Scientist: The target is a DUF1659 domain-containing protein from Bacillaceae: MANLEHKHAVLKLYFEGEVTEDGKMRTKSKSYRNLRANVTADQLETVAVSLSSFSDSVYIGAEKIETMQVI

The starting antibody Fv, numbered sequentially along each chain, is: VH: QVQLQQSGAEVKKPGESLKISCEASGYNFTSGRIGWVRQMPGKGLEWMGIIYPKNDDTRYSPPFQGQVTITADRSITTAYLEWSSLKASDTAMYYCAREPTRISGKYESPWGQGTLVTVSS VL: DIQMTQSPDSLAVSLGERATINCESSQTLVITDFGLNFLAWYQQKPGQPPKLLISWADIRASGVPDRFSGSGSGTSFTLTISSLQAEDVAVYYCQQYLSTPRTFGQGTRLEIK

Predicted starting complex, target first:
């Protein structure tokens, strides 16, 4: 029977960067690798907001990037 | 100067409503979460709930879910804790607090001075 | 819910001696391998609001004397006062701020022996 199993995950935070010549906002990011498999959305949101305080840039939002192994 | 200033002490009767306030200054109000903490006389700290003023996401500890309402007003950088119908068992000290953070290079968690709420008939 | 258990419930220590307070969480307070632990230590003196001593398990808050230090990772944490002063008489709380609901330990009352 085939299954998907957690392989690894990254939490990626996005911050405001410079505004380009054409008026678009560049973003900057910071990645936190090796997230645990069982991290909840509540925990991720909390952690992202907390970790954003380490940057002087304006926090925009976060993504979880998860790689699953087919087995 | 980073500060959380709470509204003054309250003396109420059971069944009355109450809304107490926590005004933030000296930092970006929408940068992080503000929580409310109850301390009953002679007891420890009880976390009640939290709000993220940026988007009003609000979470409660189970005993307080449906018992109180936490809100924020970004225009006056103020968080609120509200009861629609107070009980004698709500008699306690109530604190607001900013979750641990880094503000202007400093590690801080500001707490309000506390609001004593007394509910008796 | 993540439960926080402190030990001891009360502690008496002579002036100038080391005080050690332990805190255990029912679940890990770190999400990634690089080890930021979502644990804080607070001090509360009578009639005062709690005051942050340590955040992220081991980062001393602004204005906190360097005799206060935090250590530990995962589920086991320690607050140490390296040389107890008279003004350190207080109740000490650990708190996890990783998960909803946030939770405090039951508190440890520290006294002068």
């Amino acid at each position: 029977m085939a299954n998907l199993e957690h392989k690894h995950a990254v939490l990626k935070l996005y911050f405001e960067g410079e505004v380009t010549e054409d008026g678009k906002m560049r973003t900057k990011s910071k990645s936190y690798r090796n997230l645990r498999a069982n991290v909840t959305a509540d925990q991720l949101e909390t952690v992202a907001v907390s970790l954003s305080s380490f940057s002087d840039s304006v926090y925009i939002g976060a993504e979880k990037i998860e790689t699953m192994q087919v087995i | 100067q980073v500060q959380l200033q709470q509204s003054g002490a309250e003396v109420k009767k059971p069944g009355e409503s109450l809304k107490i306030s926590c005004e933030a200054s000296g930092y970006n109000f929408t940068s992080g979460r503000i929580g409310w903490v109850r301390q009953m006389p002679g007891k420890g700290l009880e976390w009640m709930g939290i709000i993220y003023p940026k988007n009003d996401d609000t979470r409660y500890s189970p005993p307080f879910q449906g018992q109180v309402t936490i809100t924020a007003d970004r225009s006056i950088t103020t968080a609120y804790l509200e009861w629609s119908s107070l009980k004698a068992s709500d008699t306690a000290m109530y604190y607001c607090a900013r979750e641990p953070t880094r503000i202007s290079g400093k590690y801080e968690s500001p707490w309000g001075q506390g609001t004593l709420v007394t509910v008796s008939s | 819910d993540i439960q926080m258990t402190q030990s001891p419930d009360s502690l008496a220590v002579s002036l100038g001696e080391r005080a050690t307070i332990n805190c255990e969480s029912s679940q890990t307070l770190v999400i990634t391998d690089f080890g930021l632990n979502f644990l804080a230590w607070y001090q509360q003196k009578p009639g005062q609001p709690p005051k942050l001593l340590i955040s992220w398990a081991d980062i001393r808050a602004s204005g906190v004397p360097d005799r206060f230090s935090g250590s530990g990772s995962g589920t086991s944490f320690t607050l140490t006062i390296s040389s107890l002063q008279a003004e350190d008489v207080a109740v000490y709380y650990c708190q996890q701020y990783l998960s909803t609901p946030r939770t405090f330990g039951q508190g440890t009352r520290l006294e002068i022996k």

Every structure and binding effect we discuss is predicted by computation, not measured.

The first mutant is L:L36->F/L:S99->D, with H: and L: marking the heavy and light chains and target residues left unprefixed. What happens?

Colleague: In the starting design, L:L36 in CDR-L1 rests against L51, and L:S99 in CDR-L3 hydrogen-bonds to Q43. The pair is predicted to be neutral, so the starting design remains the parent. The phenylalanine reaches Y32 and F54 as well as L51, but the aspartate only leans on Q43, and neighbouring L:T100 loses its hydrogen bonds to D42. A gain and a loss may be cancelling.

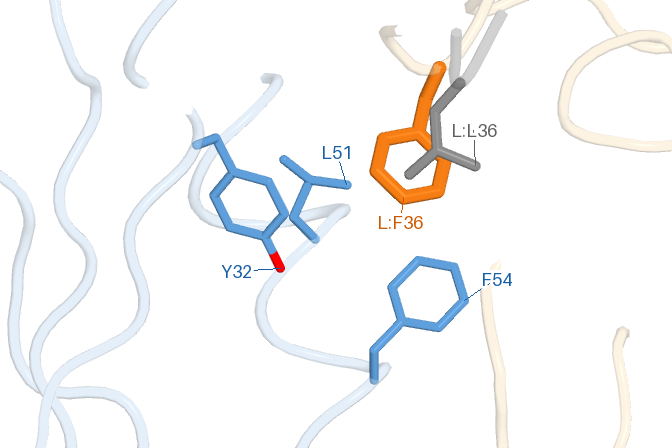
L:L36->F beside Y32, L51 and F54, with the old side chain gray, the new one orange and target residues blue. Here and below, any dashes link polar atoms that lie close in one sampled model; the text goes by what most predictions agree on, which may be fewer bonds.

Scientist: What about H:R102->K/L:T32->S?

Colleague: H:R102 in CDR-H3 lies against S53 and F54 and hydrogen-bonds to both, while L:T32 in CDR-L1 touches Y32 and L35. This mutant is predicted to be beneficial and becomes the parent. The lysine keeps contact with F54, the serine only grazes the stretch from R33 to R36, and L:R102 loses a hydrogen bond to T46. These contacts don't explain the gain, and neither swap can be credited alone.

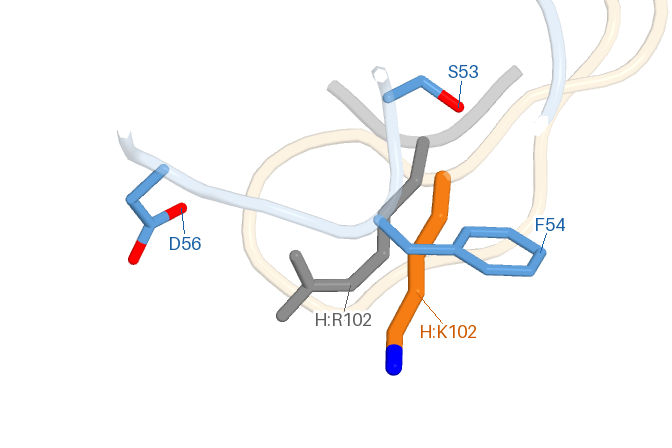
H:R102->K with target residues S53, F54 and D56.

Scientist: How does H:Y52->D/L:S99->I fare?

Colleague: H:Y52 in CDR-H2 covers V49, and L:S99 has its hydrogen bond to Q43. The prediction is strongly deleterious, and the parent stays. The mutant cannot be placed reliably on the target, so there are no new contacts to read. Aspartate would put a negative charge near E45 and remove a ring from V49, while isoleucine cannot hydrogen-bond through its side chain. Either could be responsible.

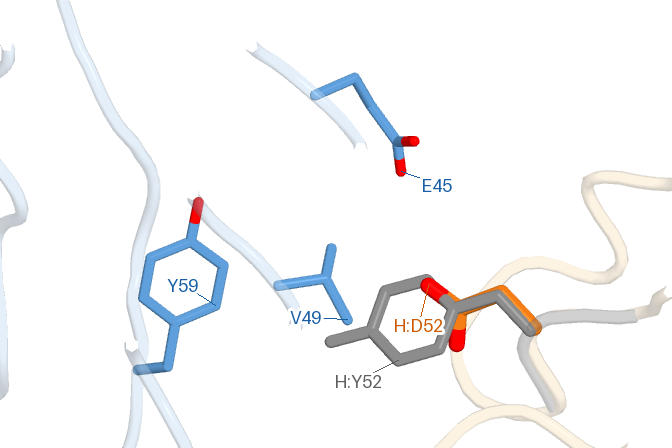
H:Y52->D laid onto the parent's pose, with E45, V49 and Y59.

Scientist: And L:T28->F/L:I31->Q, both in CDR-L1?

Colleague: L:T28 touches R36. L:I31 nestles among L35, V39 and V47, and its backbone hydrogen-bonds to that of R36. Together the swaps are predicted to be strongly deleterious, so both are dropped. The phenylalanine still touches R36. The glutamine keeps the backbone bond and V39 and hydrogen-bonds to Q43, but lets go of L35 and V47. A polar amide probably suits that hydrophobic patch poorly, though this mutant doesn't separate the swaps.

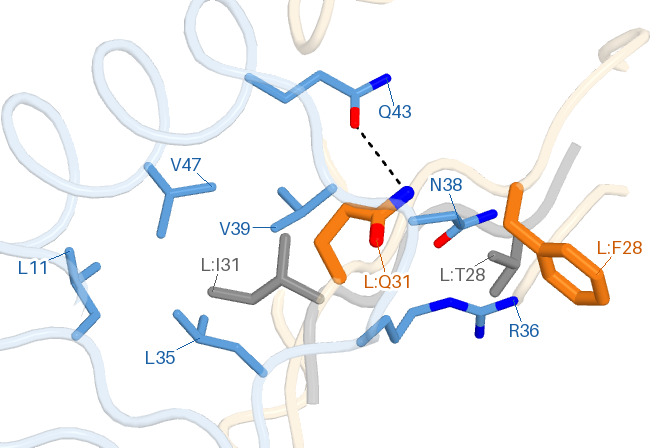
L:T28->F/L:I31->Q with target residues including L35, R36, V39, Q43 and V47.

Scientist: What does L:I31->M do on its own?

Colleague: It replaces the same isoleucine between L35, V39 and V47, and is predicted to be deleterious. The parent keeps L:I31. Methionine holds the backbone bond to R36 and touches both valines, but loses L35, as glutamine does. Hydrophobicity alone seems insufficient here, and the compact, branched shape of isoleucine probably matters.

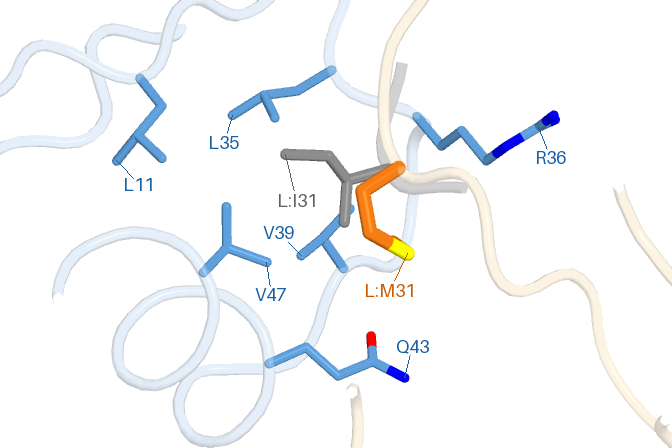
L:I31->M among L11, L35, R36, V39, Q43 and V47.

Scientist: What about L:W56->Y in CDR-L2?

Colleague: The tryptophan sits against F54. Tyrosine is predicted to be beneficial, and this mutant is the new parent. It keeps F54 while also touching and hydrogen-bonding to S50, so it plausibly suits a spot where an aromatic residue adjoins a small polar one. The heavy chain's contacts shift too: H:R33 gains a salt bridge to D42 and a hydrogen bond to T46, while H:R59 loses its bridge to D42.

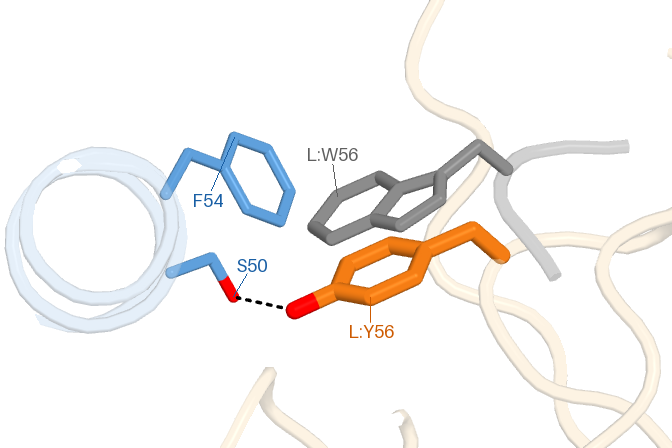
L:W56->Y beside S50 and F54.

Scientist: And L:T28->Y?

Colleague: In this parent, L:T28 only brushes R36. The swap comes out as neutral in the prediction and isn't kept. The tyrosine finds no lasting contact with the target, so the position appears peripheral. Its tolerance of a ring also suggests that glutamine was the costlier half of L:T28->F/L:I31->Q.

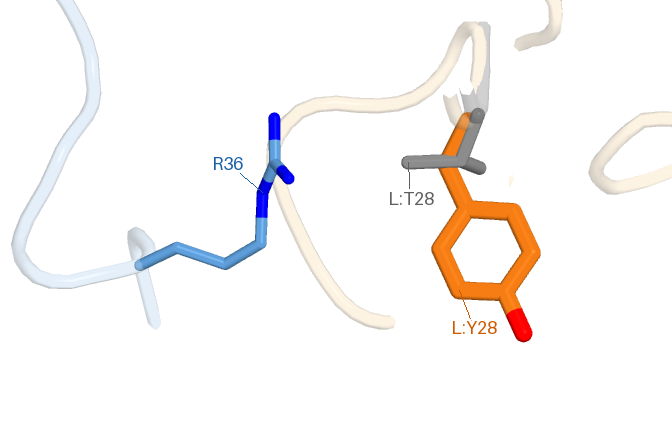
L:T28->Y near R36.

Scientist: How about H:R33->K in CDR-H1?

Colleague: The arginine forms salt bridges with D42 and E45 and hydrogen-bonds to T46. A beneficial effect is predicted, so the lysine joins the parent. It lies along E45 and keeps that salt bridge and the T46 bond, but gives up D42. Positive charge suits this acidic part of the helix either way. The slimmer lysine may fit better, although the contacts don't establish why.

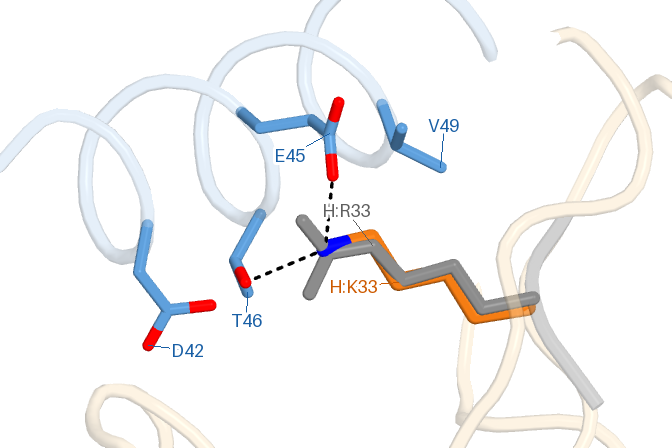
H:R33->K with D42, E45, T46 and V49.

Scientist: What happens next door, with H:G32->F?

Colleague: The glycine makes only glancing contact with V49. Phenylalanine is predicted to be strongly deleterious and is not carried forward. The ring reaches S53, but H:K33 loses its hydrogen bond to T46, and H:N55 and H:D57 lose their contacts with E45. The added bulk probably displaces the loops serving those polar residues.

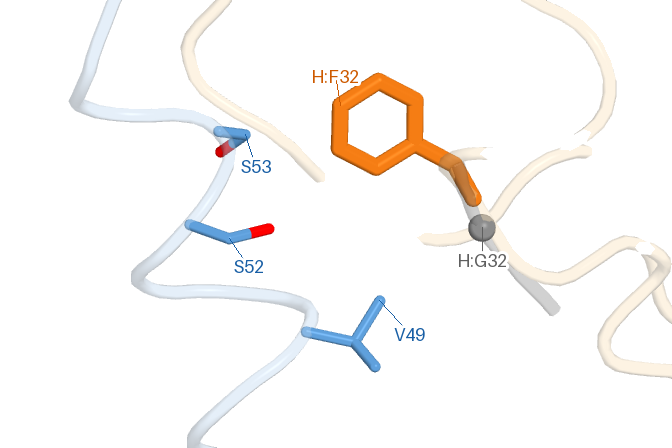
H:G32->F near V49, S52 and S53.

Scientist: What does L:Y56->K do?

Colleague: That tyrosine touches S50 and F54 and hydrogen-bonds to S50. The predicted effect is strongly deleterious, so tyrosine stays. No trustworthy bound arrangement emerges for the mutant. Since both tryptophan and tyrosine are accommodated, the likely need is an aromatic face against F54, which a flexible, charged chain cannot supply.

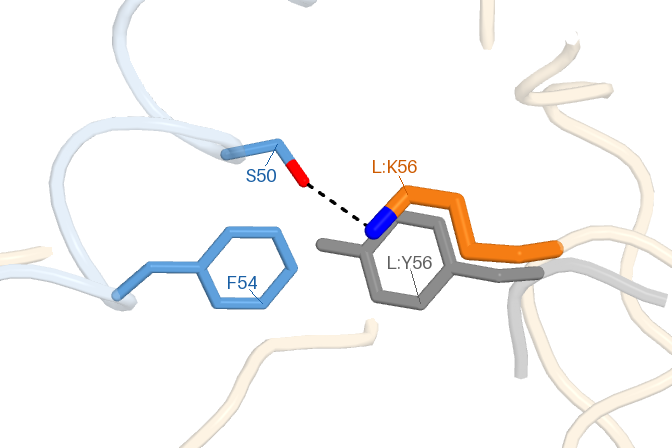
L:Y56->K with S50 and F54.

Scientist: And H:R59->K/L:F38->H?

Colleague: H:R59 in CDR-H2 rests on D42, and L:F38 in CDR-L1 spans T46, V47 and S50. This combination is predicted to be neutral, leaving the parent unchanged. The lysine hardly reaches D42, while the histidine keeps V47 and hydrogen-bonds to S50. That bond may make up for lost packing, but the individual effects are unknown.

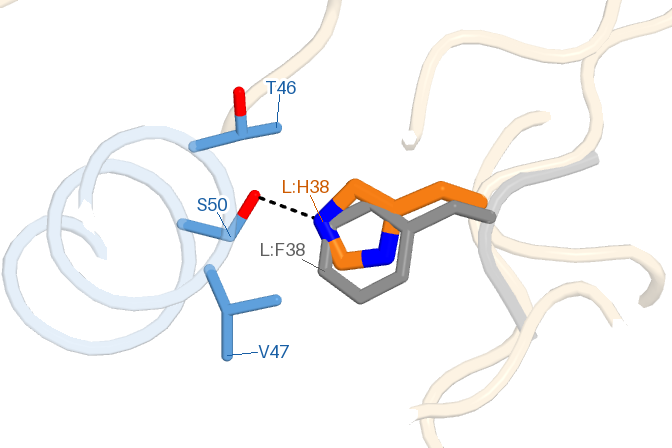
L:F38->H beside T46, V47 and S50.

Scientist: What about L:F38->V alone?

Colleague: It removes the same ring from T46, V47 and S50. Here the prediction is strongly deleterious, and phenylalanine is retained. Valine scarcely meets T46 and V47, and the heavy chain loses hydrogen bonds to T46 and E45. Given that histidine is tolerated in the paired mutant, reach and a flat ring probably count for more than hydrophobicity.

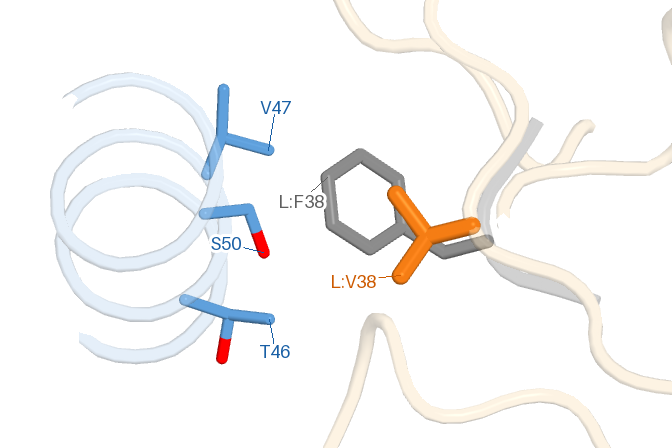
L:F38->V beside T46, V47 and S50.

Scientist: How does H:Y107->S in CDR-H3 turn out?

Colleague: The tyrosine leans against F54. Serine is predicted to be strongly deleterious, so the parent stands. It makes no persistent contact, and although new contacts appear elsewhere, H:K33 and H:Y52 lose their packing against E45. F54 seems to need aromatic cover from the heavy chain as well as the light.

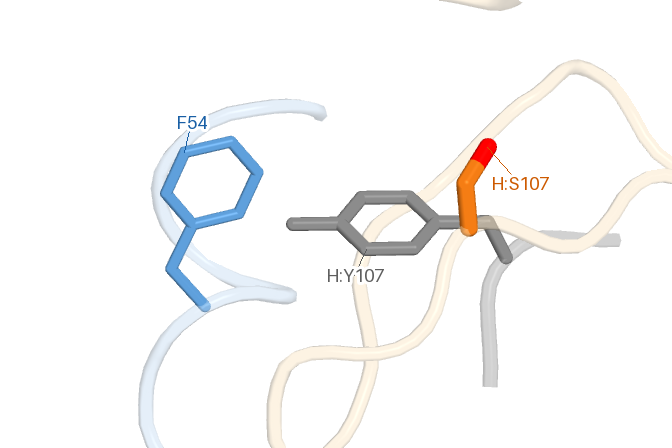
H:Y107->S near F54.

Scientist: And L:L98->M in CDR-L3?

Colleague: The leucine sits against Q43. This swap is predicted to be strongly deleterious and is discarded. Methionine only skims R36, D42, Q43 and T46, and H:K54 loses its hydrogen bond to the backbone of I60. A branched side chain may seat more firmly, though the contacts hardly account for so large an effect.

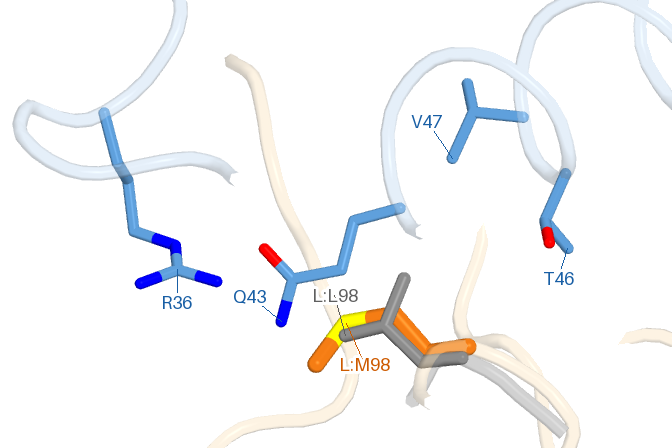
L:L98->M with R36, Q43, T46 and V47.

Scientist: What about L:F34->W in CDR-L1?

Colleague: The phenylalanine touches Y32 and V47. Tryptophan is predicted to be neutral, so the parent keeps L:F34. The larger ring adds L35, L51 and a hydrogen bond to the backbone of R33, while L:S32 loses L35. There appears to be room for it, but the extra contacts bring no clear predicted gain.

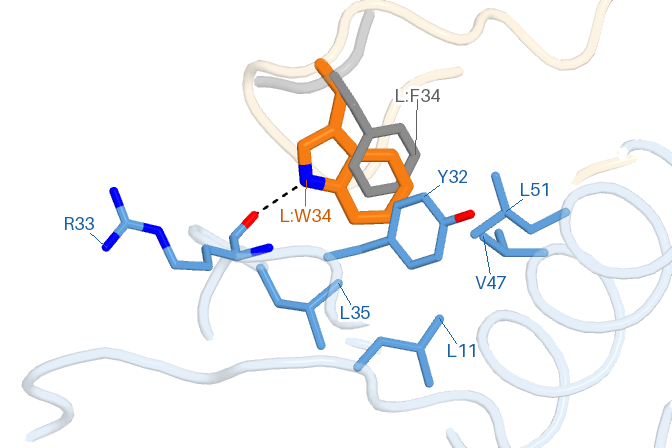
L:F34->W among L11, Y32, R33, L35, V47 and L51.

Scientist: Which design is best overall?

Colleague: It is the parent carrying H:R33->K/H:R102->K/L:T32->S/L:W56->Y. It is predicted to be far better than the start, and its interface is modelled with confidence.

Its sequence is: VH: QVQLQQSGAEVKKPGESLKISCEASGYNFTSGKIGWVRQMPGKGLEWMGIIYPKNDDTRYSPPFQGQVTITADRSITTAYLEWSSLKASDTAMYYCAREPTKISGKYESPWGQGTLVTVSS VL: DIQMTQSPDSLAVSLGERATINCESSQTLVISDFGLNFLAWYQQKPGQPPKLLISYADIRASGVPDRFSGSGSGTSFTLTISSLQAEDVAVYYCQQYLSTPRTFGQGTRLEIK

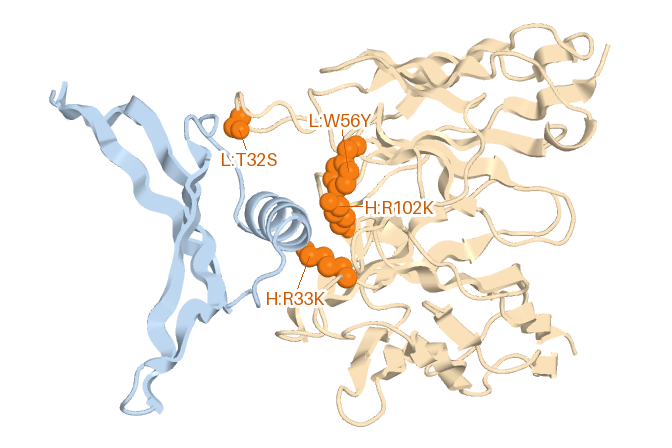
The final complex, with the target pale blue, the binder pale orange and the side chains that differ from the start as orange spheres.

Scientist: So what does this target want from a binder?

Colleague: The predictions favor rings along the helix from T46 to F54. That means tyrosines at H:107 and L:56 around F54, the latter also hydrogen-bonding to S50, and phenylalanine at L:38, where histidine may also serve. They favor branched hydrophobic side chains at L:I31, among L35, V39 and V47, and at L:L98, against Q43. At the helix's acidic end, they favor lysine at H:33, paired with E45 and T46, while CDR-L3 supplies polar contacts to D42 and Q43.

They argue against bulk at H:G32, lysine at L:56, small side chains at L:38 or H:107, and methionine at L:31 or L:98. H:Y52 and L:S99 are safest left alone, though the evidence comes only from paired swaps. Larger rings at L:28 and L:34 are tolerated without predicted benefit.